The binder covered a largely hydrophobic surface of a YbaB/EbfC family nucleoid-associated protein from Flavobacterium sp., spanning the N-terminal helix, the end of a long later helix and the C-terminal tail.

Target: MFGDLMGMMGKLQETQQKIEETKQRLTTVYIDEKSSDGLLEVTCTANRTIRFLTIDEALLQDKEMLEDYLITVINKAIERAGQIQEAELAAVAKEGLPNIPGMNLFR

Starting binder: SQEPRDILGTFDFLVEFLENFGREVEKTYRRGKALGLSDEEIMELLNELDAAYWPQLEKDMKIIAKAIERARAAQ

Structure prediction before any mutation:
């Protein structure tokens, strides 16, 4: 009835605020990725901001190798950060969805 | 009509949909009072508005639930 939608709006707005708070917290969650040989390390946040690069001097001698390493490790770091962000936001969103009788959202 | 695929965009879309409902509730109430309708008559209009919005709400809730399940299954 009428109050049902208005009650849901309040809950969903509260959850939207929690989602925003989680996004802000994820700016302080760091992910480190390395090349298999350890010559390149990338640090990013869980909201996909690159913060640090550590490049072994050996890579500075071969421009094409460095470029390949950067692409590989950075993409891996961003992919992992995205997975962490999505999982965290999914947990918050699931907790914030109202349980509606007769609407089976999670089967 | 734009449909985001991720949880953030879908959740924002759902909230915006309900905010629009809230604005329609306010407009319906003000017009009912201006026309001299009783509180009971206005409540009937609000119940009809609620019922008219419900099908789209159900659809949007199912979409975001599916996005949540996909994100959790990928862990």

All structures and outcomes were computed, and none was measured in the lab. The binder had two helices, and each design added edits to the parent, the best binder up to that point.

In the D50H, E58D design, the predicted hold on the target was much stronger. On helix 2, H50 kept the aspartate's packing against target M1, F2 and L5 and added a hydrogen bond to the M1 backbone, plausibly because histidine combines a flat ring with polar nitrogens. D58 left target M103 and only grazed P101. The pose also shifted, so neither edit could take sole credit. This became the parent.

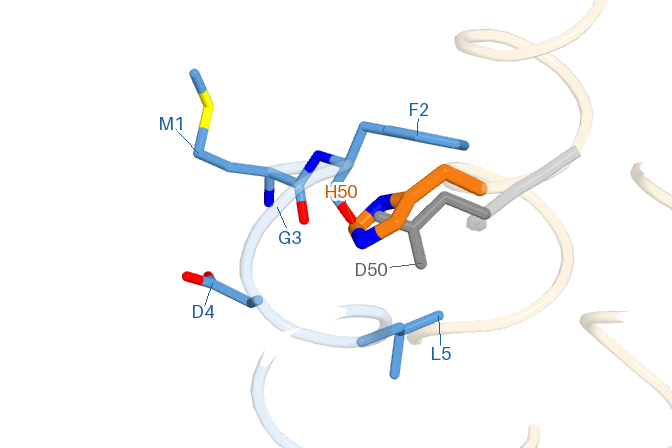
D50H beside target M1, F2, D4 and L5, with the old side chain gray, the new one orange and target residues blue. Each close-up shows one of several predicted models, with close polar atoms joined by dashes; the description keeps to bonds found in a majority of the models.

K62A with K66R was a large predicted step back from the parent. Binder K62 had only brushed target M103, and neither new residue made steady contact. The H50 hydrogen bond disappeared, but nothing at the edited sites explained the drop.

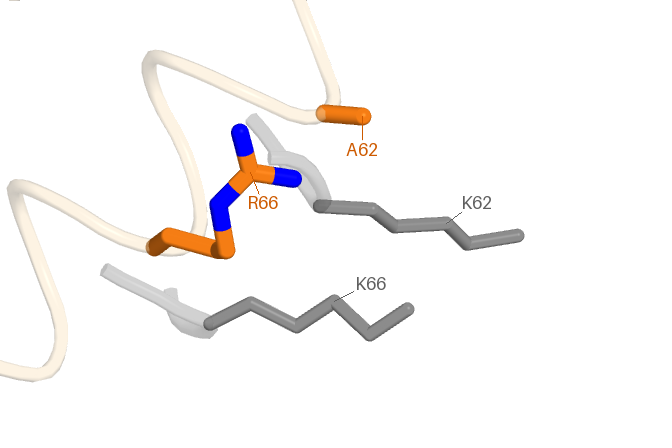
K62A and K66R, with no target residue near enough to draw.

According to the prediction, L18V, H50V and L57I made the binder far worse at holding the target. V50 lost target M1, hydrogen bond included, which valine's side chain cannot supply. V18 traded target L5 and M8 for L12, I57 packed against M8, and the pose moved.

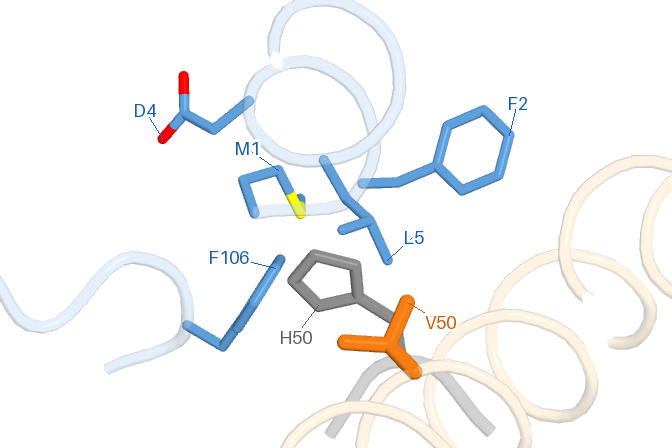
H50V with target M1, F2, D4 and L5.

When P4A and T10V were introduced, predicted binding improved. On helix 1, V10 added target M103 to the threonine's contact with F106; swapping a hydroxyl for a methyl probably suited that greasy tail. A4 let go of target A87 but kept E86, which binder S1 and R5 now also engaged. Both edits were carried forward.

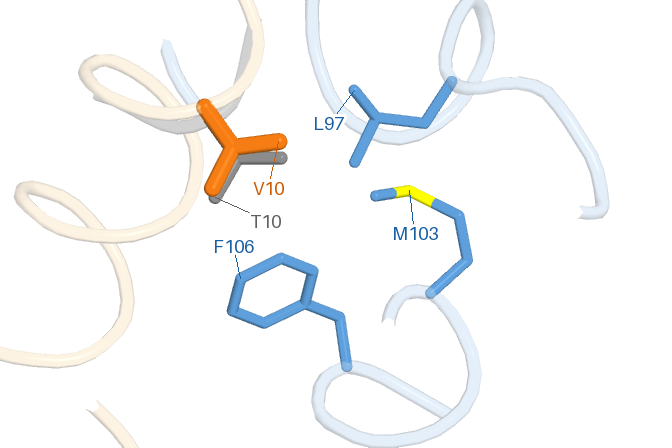
T10V with target L97, M103 and F106.

With F11A, L18A and H50I, the modelled hold was much weaker. Binder F11 had bridged target L12, T15, Q16 and I19 on one helix to A93 and L97 across the site, and alanine only skimmed the latter pair. A18 lost target L5 and M8, while I50 lost its backbone hydrogen bonds. The missing phenyl ring was a likely contributor.

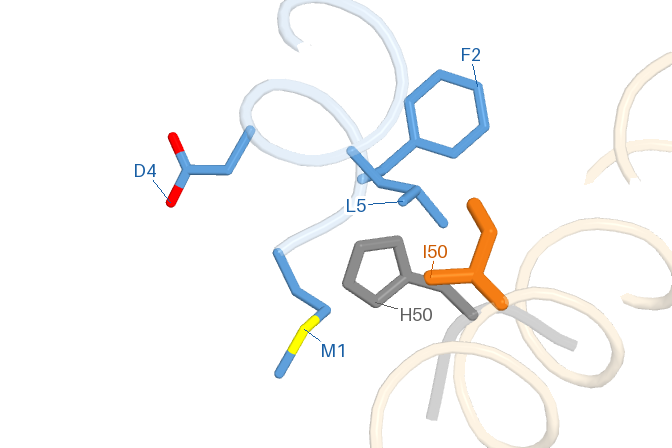
H50I with target M1, F2, D4 and L5.

A4L with A65Y fell far below the parent in the prediction. L4 added target A90, and Y65 moved from target G102 onto M103, L105 and F106. Binder S1 and R5, however, lost target E86, so the extra bulk may have disturbed the seating of helix 1.

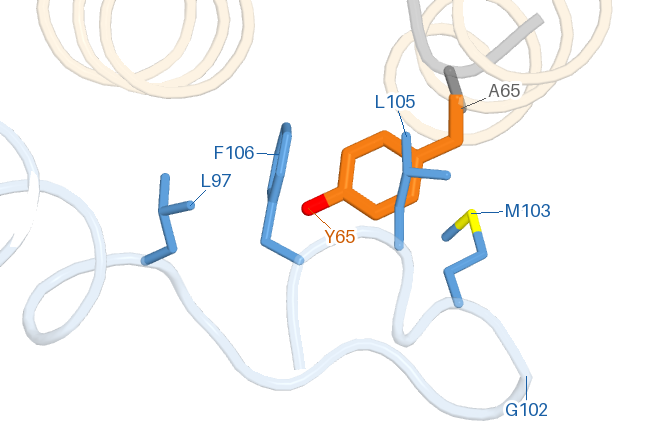
A65Y with target G102, M103, L105 and F106.

The prediction found that L18A, N47D and D58N left the binder about as good at holding the target, and the parent stayed. A18 retained only target M9, D47 grazed F2 as the asparagine had, and N58 settled against P101. Leucine at 18 thus seemed dispensable, at least in this company.

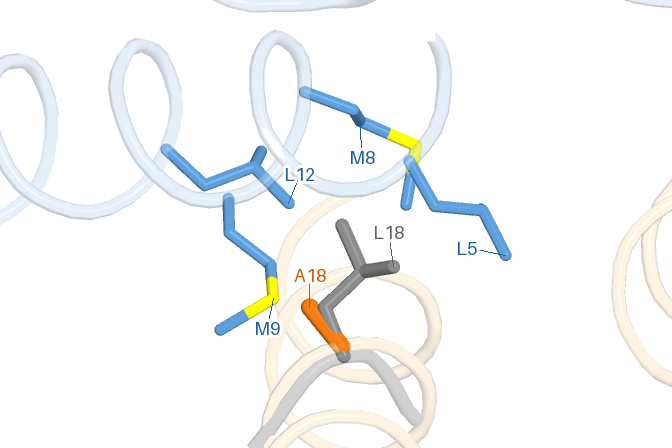
L18A with target L5, M8, M9 and L12.

When L8E, K62N and E69T went in, predicted binding declined sharply. Binder L8 had rested against target L89 and A90, whereas glutamate found no steady partner, as one might expect of a charge facing a nonpolar patch. N62 only brushed target G102, and T69 loosened a contact with L105.

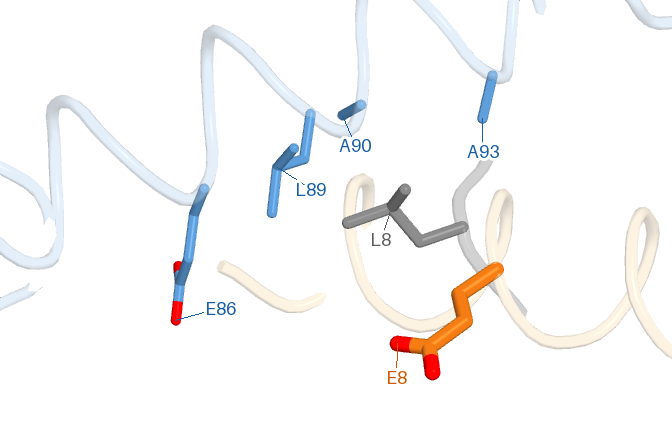
L8E with target E86, L89, A90 and A93.

In the S1R, I7Y design, the computed hold was far weaker. R1 exchanged a backbone hydrogen bond to target E86 for a salt bridge with E79. Y7 reached target L97 and hydrogen-bonded to the F106 backbone, but abandoned A90 and A93, where the compact isoleucine had sat. The new polar contacts apparently did not make up for the losses.

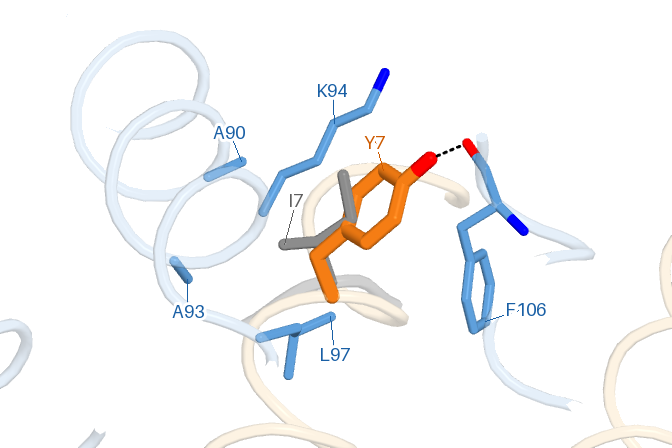
I7Y with target A90, A93, K94, L97 and F106.

F11Q, L14Y and L57E brought a steep predicted regression. The complex could not be modelled reliably, so the new contacts were unknown. The edits took away the bridging phenylalanine and the leucines against target P98 and I100, and I suspect the more polar replacements suited this surface poorly.

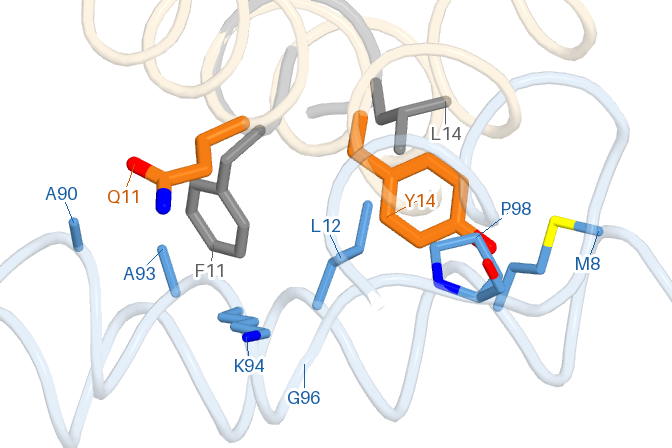
F11Q and L14Y laid onto the parent's pose, near target L12, A93 and P98.

By the prediction, F11Y, L14A and L46F also made the binder much worse at holding the target, again without a trustworthy placement. Tyrosine may have pushed a hydroxyl into the nonpolar site of binder F11, but shrinking L14 beside target P98 or enlarging L46 beside target F2 could also have been responsible.

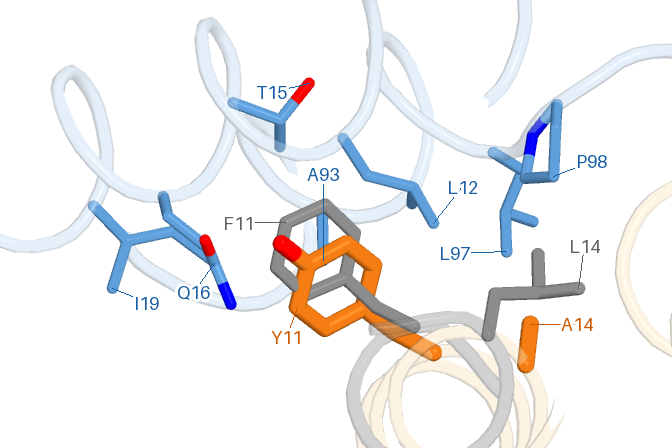
F11Y and L14A near target L12, I19, L97 and P98.

When D6Y and D58K were introduced, predicted binding held roughly steady, and neither was kept. Y6 lay against target F106 as the aspartate had, and K58 leaned on P101. Position 58 had now taken an acid, an amide and a base with similar results, suggesting that its charge mattered little.

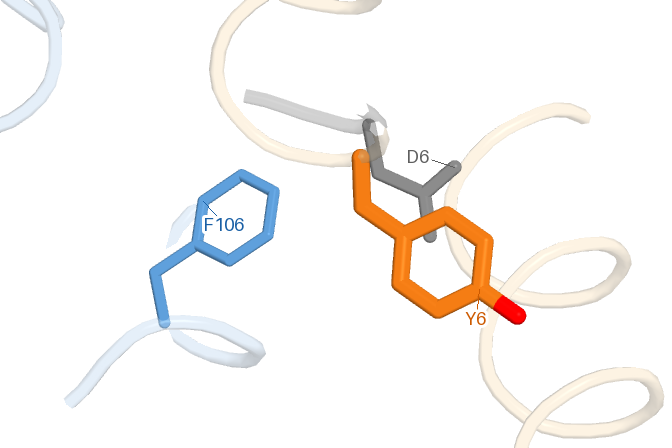
D6Y with target F106.

With L8Y, H50F and M61V, the expected hold was much weaker. Y8 kept target L89 but lost A90, and V61 retained I100 and M103 while adding G102. F50 offered a ring but lost target F2 and the backbone hydrogen bonds. As with valine and isoleucine there, this hinted that the polar nitrogens of histidine mattered, though none of these swaps was made alone.

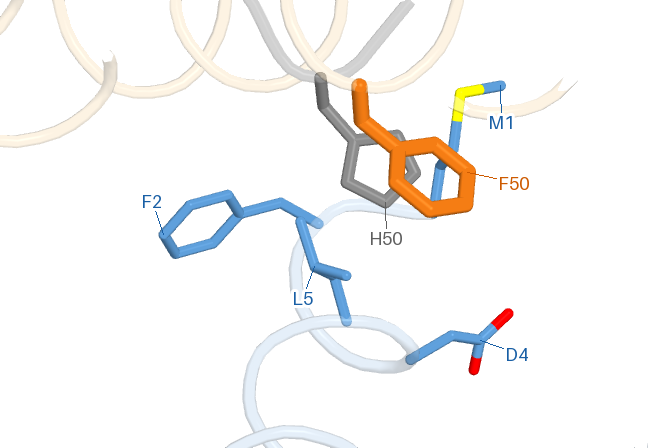
H50F with target M1, F2, D4 and L5.

L8W with F11Q was a large predicted setback, and the binder's position was too uncertain to read contacts. Tryptophan may have crowded target L89 and A90, while glutamine probably could not replace the hydrophobic packing of binder F11.

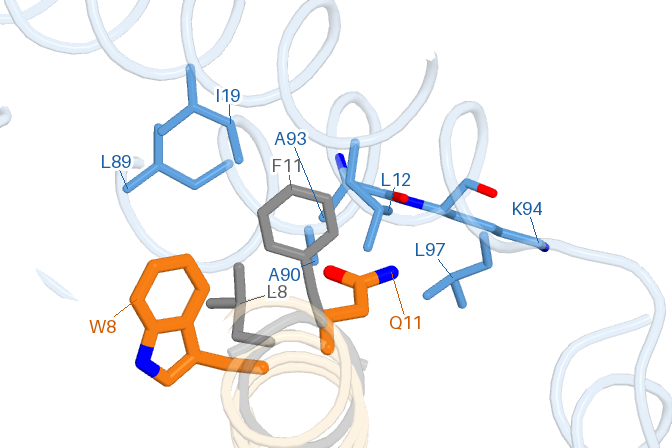
F11Q and L8W laid onto the parent's pose, near target L12, I19, L89 and A93.

According to the prediction, E3I and I7R left the binder far worse at holding the target. I3 lost the glutamate's slight touch on target L105 and F106. Like the tyrosine before it, R7 hydrogen-bonded to the target F106 backbone but gave up A90 and A93, and it also brought a positive charge close to target K94.

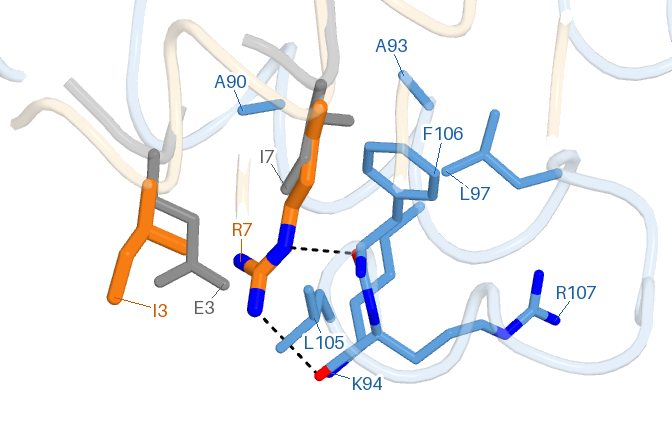
I7R and E3I with target A90, A93, K94 and F106.

When G22S, W54R and A71K were introduced, predicted binding improved. R54 kept the tryptophan's contact with target L5, gave up M8 and formed a salt bridge with D4, to which binder H50 now also hydrogen-bonded. Neither S22 nor K71 touched the target steadily, so pairing with that acid was the likeliest explanation, though it was not isolated. All three edits were kept.

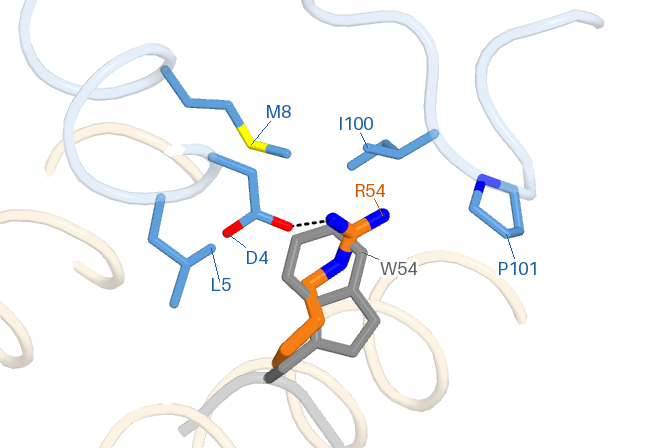
W54R with target D4, L5 and M8.

That design was the best overall, carrying P4A, T10V, G22S, D50H, W54R, E58D and A71K. Its interface was modelled with confidence, and its predicted binding was far better than the starting binder's.

Final binder: SQEARDILGVFDFLVEFLENFSREVEKTYRRGKALGLSDEEIMELLNELHAAYRPQLDKDMKIIAKAIERKRAAQ

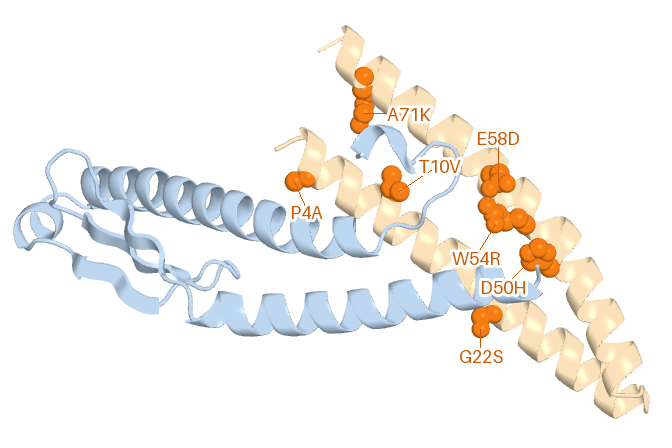
The final complex, with the target pale blue, the binder pale orange and side chains changed from the start as orange spheres.

Although edits always came in groups, the predictions favored a well-fitted hydrophobic center. On the binder, that meant phenylalanine at 11 bridging the target's helices, medium-sized aliphatic side chains at 7 and 8 against target L89, A90 and A93, and valine at 10 against M103 and F106. Binder F21, V25 and L46 covered target F2, though their importance was not established.

At the edges, the predictions favored polar partners: histidine at binder 50 for the target's N-terminal backbone, arginine at 54 for target D4, and an undisturbed S1, A4 and R5 around target E86. Binder positions 6, 18 and 58 appeared more forgiving. They argued against replacing F11, putting charge or large rings at 7 or 8, using a purely hydrophobic residue at 50, and adding bulk at 4 and 65 together.